Researcher: The target is a bacterial glutathione S-transferase: MLTLYGFGRVNSKVVGFTRDLRVLWALEELGLPYQVRGMDHPSGELRSEEFLRLNPFAQLPVLDDDGFVLTESAAILLYLAEKAGRLTPTDFQGRAQVTRWCFAALSSVELPLAQLLMVDLLGASDPTGAQRRPGLVKYSERVLGALESWLEDRAYLVGEEFTVADILMATVLREVRHAGVLEGFPKIAAYRARCEERPAWVRTLDAYVKRLGAPEESVR

The starting design is a 67-residue minibinder: SLSEKVYRKAKKRGLDEKDPKDVILIKALVRAEDPGIDEQEFVMIMLNVMDMLAEYKAARAKGEKPS

Co-folded model of the target and the binder:
């Protein structure tokens, strides 16, 4: 039995881009049976002794595969793809390119996007946010421009088919879906639409919204 | 100490260490003042604090205790 530890309760402002969505999407794409254990962030459940034994960084997602516990969303995605024999090329160099794009999504693209997200989440409650935002926008636009160029003649990041690298990149891009920085990038816009129109994503988001009790419009 | 500072601020806001709802807010404030807290956790904690404080403000406007 696959058990995904995801959010059962989390602040409404972060609903729609939490990292448990990455693993939920992969499970739906693969058609694997799974259950979700919903964790309560506001009460401090992620800081419990029991949970810290699963993940010393007190973060979600966590996957439990019949007692095999794995953390880090990209590692979990690569694990599931290999277990199922899908969402990745089967050849050695193709798998290396999927791994490369997982690292690029987290370390090259997400780095400025997450910082911009943090500024925007706090808004007026962070008095330095307005001063930092223009630089973060420029940094975000630079890395998005590089991604835009890569997608010029590609439907997906690696080869011709959707992989777990695309799950990771698409969910990273959701972090700035309301920040205004994506509007100048038509290839990224088409890429996002292509990924998010997949039936598995639609099911993922519907289940996620239901579990969290969130308005459906707020997560789109 | 950091805990002593936070408890002093909590007392100024009328929070009661014996009220379970107030304890949740006090613990969140202690966590937010941790100089070693990572940025993502800090932001999530602060979002929760802002929601709880808004709830207290709304309850005071009605003469009620927050739920």
């Amino acid at each position: 039995m696959l058990t995904l530890y995801g959010f059962g309760r989390v602040n409404s402002k972060v609903v729609g881009f939490t990292r448990d969505l990455r693993v939920l999407w992969a499970l739906e794409e693969l058609g694997l049976p799974y259950q979700v254990r919903g964790m309560d962030h506001p009460s401090g459940e992620l800081r419990s002794e029991e949970f810290l034994r699963l993940n010393p960084f007190a973060q979600l997602p966590v996957l439990d595969d019949d007692g095999f516990v794995l953390t880090e969303s990209a590692a979990i995605l690569l694990y599931l793809a290999e277990k199922a024999g899908r969402l990745t090329p089967t050849d050695f160099q193709g798998r290396a390119q999927v791994t490369r794009w997982c690292f690029a999504a987290l370390s090259s693209v997400e780095l400025p996007l997450a910082q911009l997200l943090m500024v925007d989440l706090l808004g007026a409650s962070d008095p330095t946010g307005a001063q930092r935002r223009p630089g973060l926008v420029k940094y975000s636009e630079r890395v998005l421009g590089a991604l835009e160029s890569w997608l010029e003649d590609r439907a997906y990041l690696v080869g011709e088919e959707f992989t777990v690298a695309d799950i990771l990149m698409a969910t990273v891009l959701r972090e700035v879906r309301h920040a205004g920085v994506l509007e100048g990038f038509p290839k990224i816009a088409a890429y996002r639409a292509r990924c998010e129109e997949r039936p598995a994503w639609v099911r993922t988001l519907d289940a996620y919204v239901k579990r969290l009790g969130a308005p459906e419009e707020s997560v789109r | 100490s950091l805990s002593e500072k936070v408890y002093r601020k909590a007392k100024k806001r009328g929070l009661d260490e014996k009220d379970p709802k107030d304890v949740i807010l006090i613990k969140a404030l202690v966590r937010a003042e941790d100089p070693g807290i990572d940025e993502q956790e800090f932001v999530m904690i602060m979002l929760n604090v802002m929601d709880m404080l808004a709830e207290y403000k709304a309850a005071r406007a009605k003469g009620e205790k927050p739920s």

Where do they meet?

Modeller: Mainly along the binder's third helix. Its E39, Q40, V43, M44 and L47 cover a largely nonpolar surface that includes target F7, V14, M118, L121 and L122. Binder E41 and N48 hydrogen-bond to target H41, and binder N48 and D51 to target N11. All the structures and binding changes here are computed, with no measurement to confirm them. Each candidate is compared with the baseline, the best design so far.

Researcher: Is binding to the target worse or better with Q40E?

Modeller: Far worse, by prediction. Binder Q40 hydrogen-bonds to target R19 and rests against M118. Glutamate might seem a natural partner for arginine, but this candidate has no reliable bound arrangement. Possibly, burying a charge beside methionine costs more than the arginine can repay.

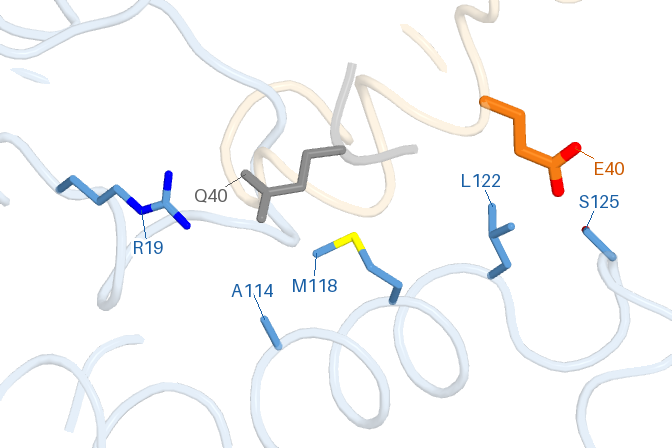
Q40E on the baseline pose near target R19 and M118, with the old side chain gray, the new one orange and target residues blue. Only one of the repeated predictions is pictured each time, with dashes for its possible hydrogen bonds; a bond that most other predictions lack is treated as absent in the text.

Researcher: Does L47Y make the association less stable?

Modeller: Yes, it is predicted to be much less stable. Binder L47 nestles against target N11, K13 and L121, and its backbone hydrogen-bonds to N11. With tyrosine, the binder cannot be placed confidently, which suggests that the larger ring fits this space poorly.

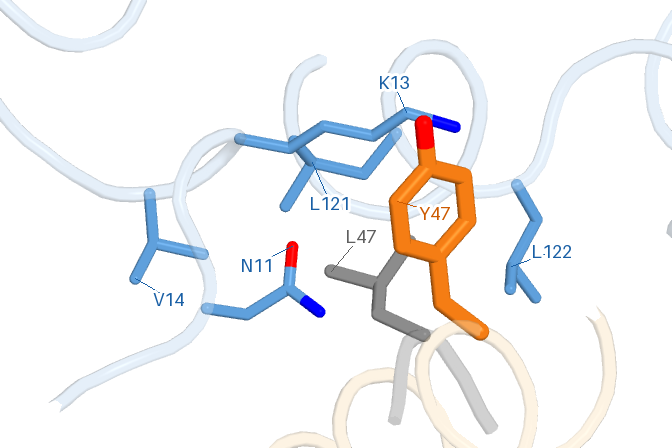
L47Y overlaid on the baseline pose, among target N11, K13 and L121.

Researcher: Would Q40M with A61K likely compromise the binder's hold?

Modeller: Unlikely; the hold is expected to tighten, and this becomes the baseline. Binder M40 gives up the hydrogen bond to target R19 but lies against both M118 and L121, plausible company for a flexible, nonpolar side chain. Binder E41 also gains packing against target H41. Position 61 makes no lasting contact before or after, although neither mutation is tested alone, so the credit belongs to the pair.

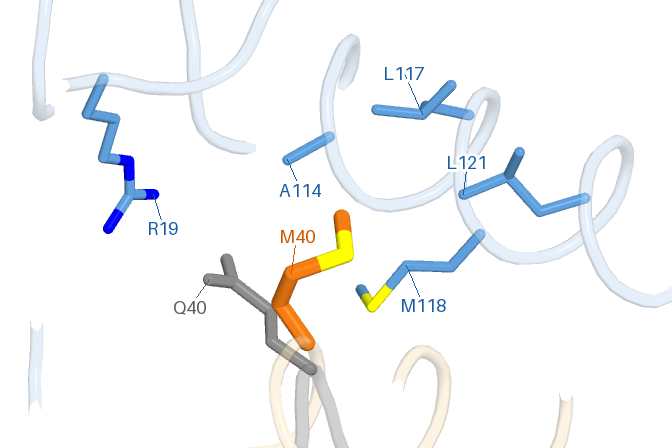
Q40M beside target R19, M118 and L121.

Researcher: Is binding worse or better with S3N and E17D?

Modeller: Neither; predicted binding is about the same. Binder position 3, in the first helix, and position 17, in a loop, have no steady contact with the target in either form. Neither mutation is kept.

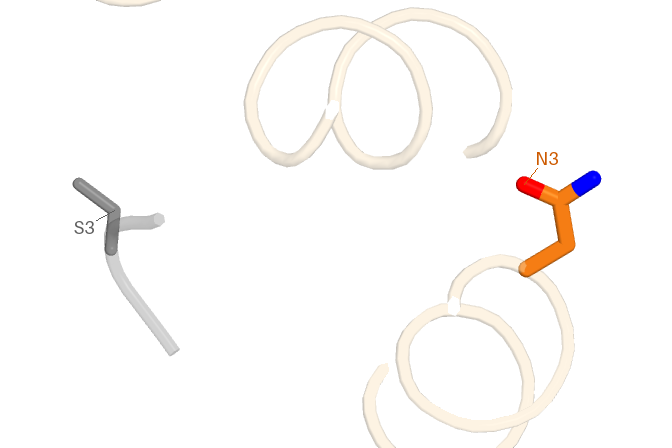
S3N with the baseline overlaid on the candidate's pose and no target residue close enough to draw.

Researcher: Do D38A and E41H together destabilize the association?

Modeller: Yes, severely, in the prediction. Binder D38 only grazes target Q59, whereas binder E41 hydrogen-bonds to and leans on target H41. Losing that carboxylate could be the cause, but no dependable pose emerges and the two effects cannot be separated.

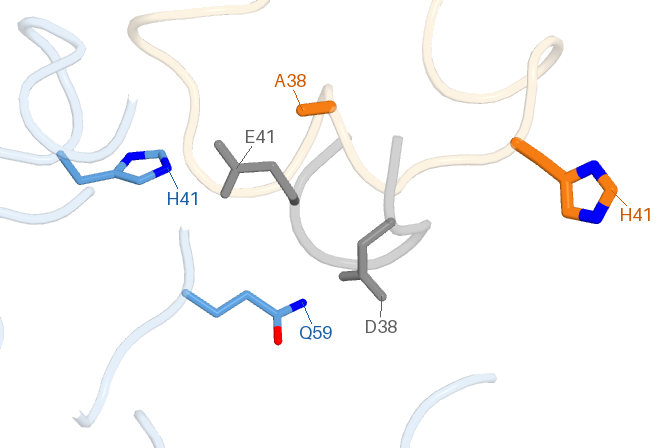
Binder mutations E41H and D38A on the baseline pose, with target H41 and Q59.

Researcher: Would K11R likely loosen the hold?

Modeller: Unlikely; the computed hold stays about the same. This swaps one positive side chain for another in the first helix, and neither engages the target consistently. The baseline keeps K11.

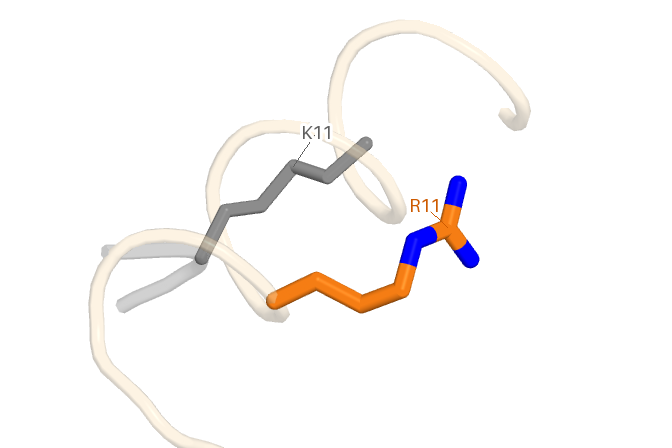
K11R with the baseline overlaid on the candidate's pose and no target residue in drawing range.

Researcher: Does binding get worse or better with L47H?

Modeller: Predicted binding gets far worse, and the candidate finds no convincing position on the target. Histidine is smaller than tyrosine, but still a flat, polar ring. It probably cannot reproduce the fit of branched leucine against target N11, K13 and L121.

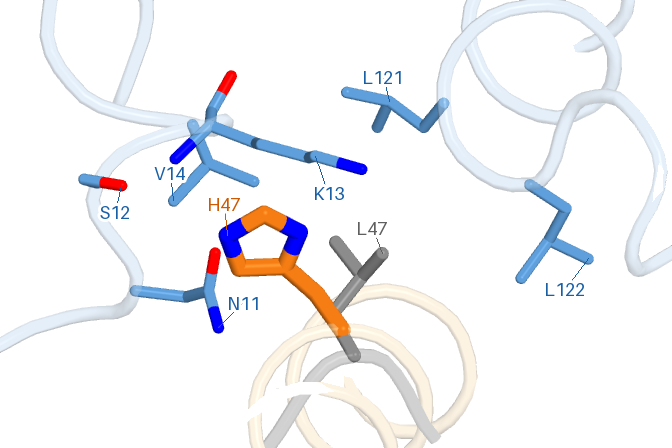
L47H on the baseline pose, near target N11, K13, V14 and L121.

Researcher: Does D38N make the complex less stable?

Modeller: Yes, the modelled complex is less stable, so the mutation is dropped. Aspartate and asparagine in this binder loop both just brush target Q59. The negative charge is gone, but the contacts do not explain the decline.

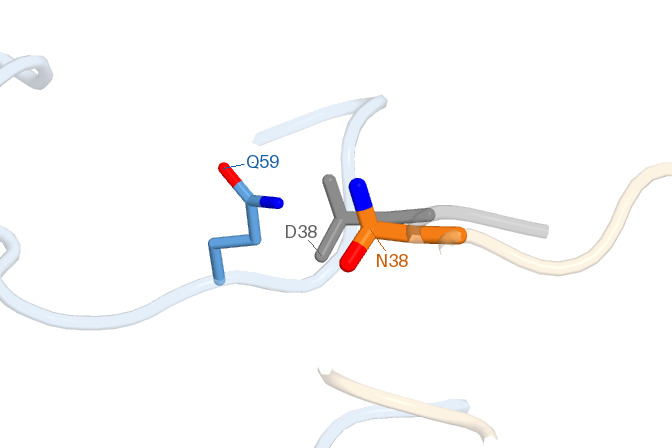
D38N next to target Q59.

Researcher: Would S3N alone compromise the hold?

Modeller: Probably not; the predicted hold is essentially unchanged, as it is alongside E17D. Neither serine nor asparagine makes a persistent target contact here, and the baseline stands.

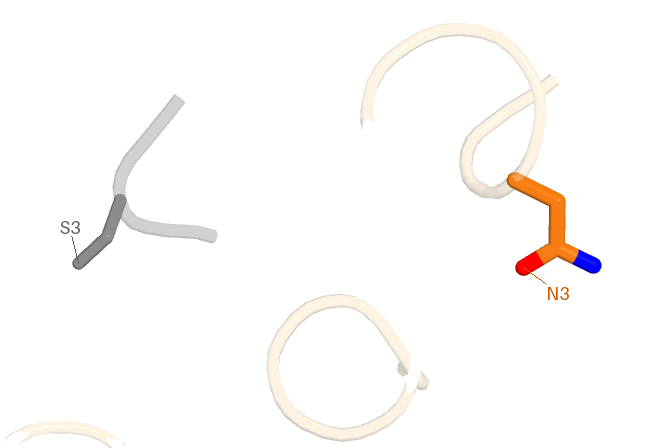
S3N with the baseline superimposed on the candidate's pose and no target residue near enough to show.

Researcher: Is binding worse or better with E39L plus L47H?

Modeller: It is computed to be far worse, with no trustworthy pose. In the baseline, binder E39 lies against target M118, and L47 against target N11, K13 and L121. Since L47H is already very damaging alone, this says little about leucine at 39.

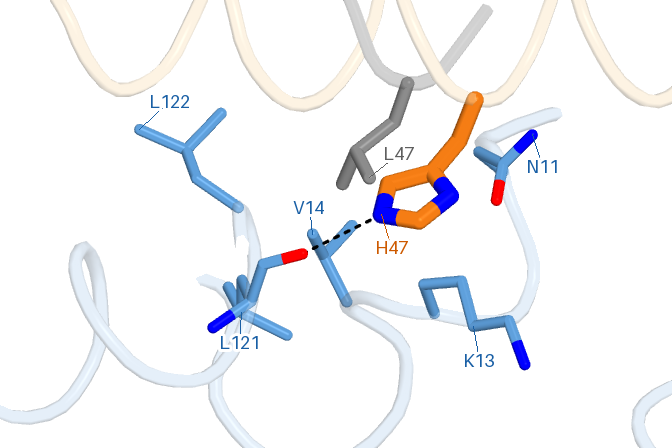
L47H with target N11, K13, L121 and L122.

Researcher: Does L47F make the association less stable?

Modeller: Yes, predicted stability falls sharply, and the binder's placement is again uncertain. Phenylalanine is nonpolar, so polarity alone cannot account for the results at 47. With three different rings faring badly, I infer that the space between target N11, K13 and L121 favors leucine's shape.

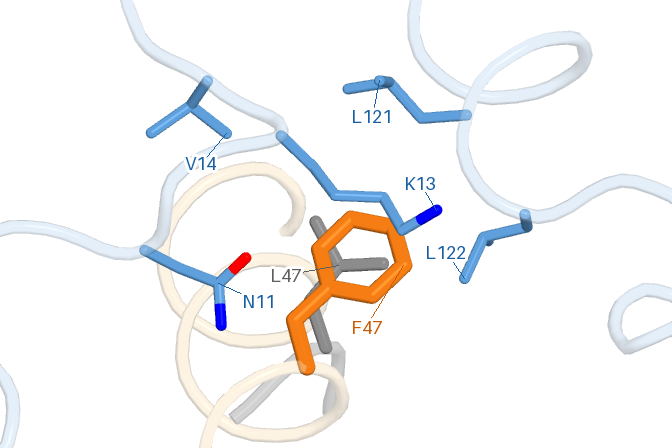
L47F among target N11, K13, V14 and L121.

Researcher: Would D38Y likely weaken the binder's grip?

Modeller: Unlikely; the grip is predicted to tighten greatly, making this the new baseline. Where aspartate only skims target Q59, tyrosine settles against target F57. Given the result with asparagine, aromatic packing is a likelier explanation than simply removing the charge.

Other changes may contribute. Binder S1 gains a hydrogen bond to the backbone of target P42 and contact with S43, and binder P20 meets target P127. Binder R31 no longer sits against the similarly positive target R47, though binder N48 loses its contact with target P42.

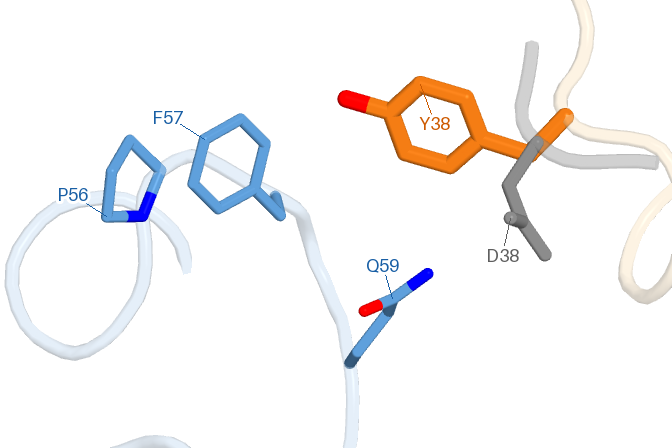
D38Y with target P56, F57 and Q59.

Researcher: Is binding worse or better with L2K and E39G?

Modeller: Far worse, as modelled. Binder L2 has a faint contact with target R47 that lysine does not maintain, and glycine at 39 loses most of the contact with target M118. The binder shifts: Y38 picks up target M118 and L122 and a hydrogen bond to D126, while S1 and P20 lose their partners. Glycine may loosen the helix, or lysine may be repelled by R47, but neither effect is isolated.

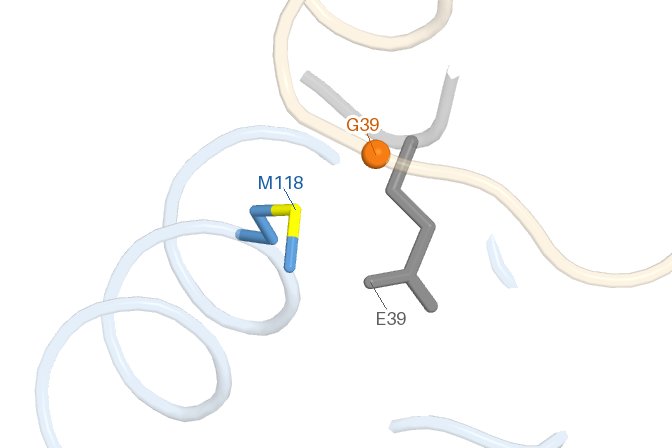
E39G beside target M118.

Researcher: Do S1F and K18L reduce the stability of the complex?

Modeller: Yes, it is expected to be less stable, and neither is kept. Binder F1 lies against target S43 and G44 but lacks serine's hydrogen bond to the target P42 backbone. Binder position 18 scarcely reaches target S125 either way. The backbone hydrogen bond from binder L47 to target N11 also disappears. The lost bonds may outweigh the new packing, though the result belongs to both mutations.

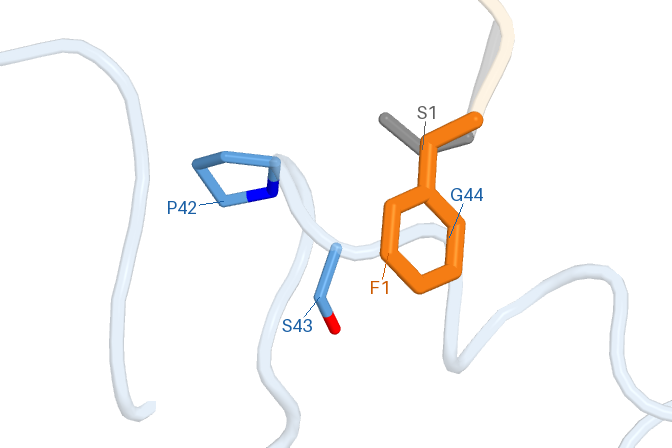
S1F alongside target P42, S43 and G44.

Researcher: Would E17Q with I45W likely compromise the hold?

Modeller: Yes, the predicted hold is much weaker, and no bound arrangement is reliable. In the baseline, binder E17 has only marginal contact with target S125, as does binder I45 with target H41. Bulky tryptophan might crowd the region around H41 or disturb the binder's own packing, but the contacts do not settle which mutation is responsible.

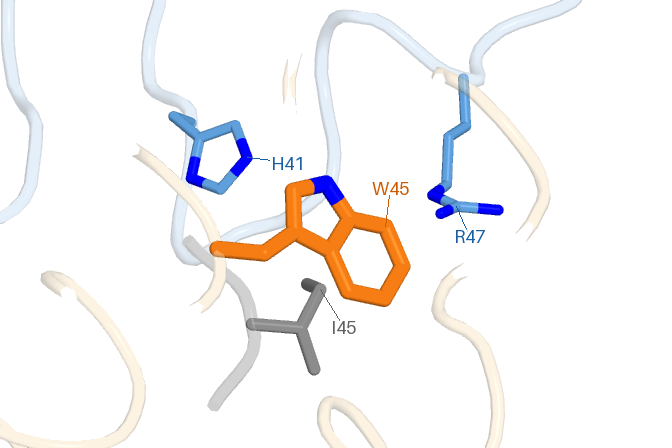
I45W laid onto the baseline pose, near target H41 and R47.

Researcher: Which design is best overall?

Modeller: The one carrying D38Y, Q40M and A61K, which is predicted to bind far better than the start, with a confidently modelled interface: SLSEKVYRKAKKRGLDEKDPKDVILIKALVRAEDPGIYEMEFVMIMLNVMDMLAEYKAARKKGEKPS

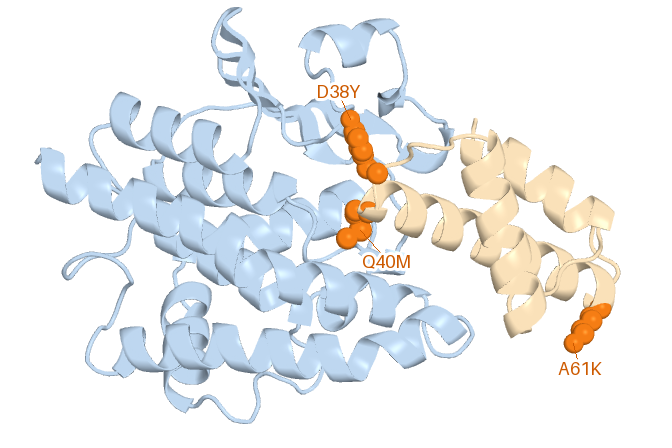
The whole final complex, with the target pale blue, the binder pale orange and the side chains changed by D38Y, Q40M and A61K as orange spheres.

Researcher: So what does this target want from a binder?

Modeller: The predictions favor a helix with a closely fitted nonpolar face. Binder M40, V43 and M46 cover the target's M118, L121 and L122 patch, binder M44 meets target F7, V14 and H41, and leucine suits position 47. In the loop just before that helix, they favor tyrosine at 38, against target F57.

Polar partners surround this face. Binder E41 and N48 hydrogen-bond to target H41, and binder N48 and D51 to target N11. Salt bridges join binder D34 and E41 to target R47, and binder K27 to target D126. Most of these roles rest on the modelled structure alone, without a single mutation to test them.

The predictions argue against rings at 47, glutamate at 40 and asparagine at 38. More tentatively, because the evidence comes from paired mutations, they favor keeping S1, E39, E41 and I45. Conservative swaps at binder positions 3, 11 and 17 offer no predicted gain.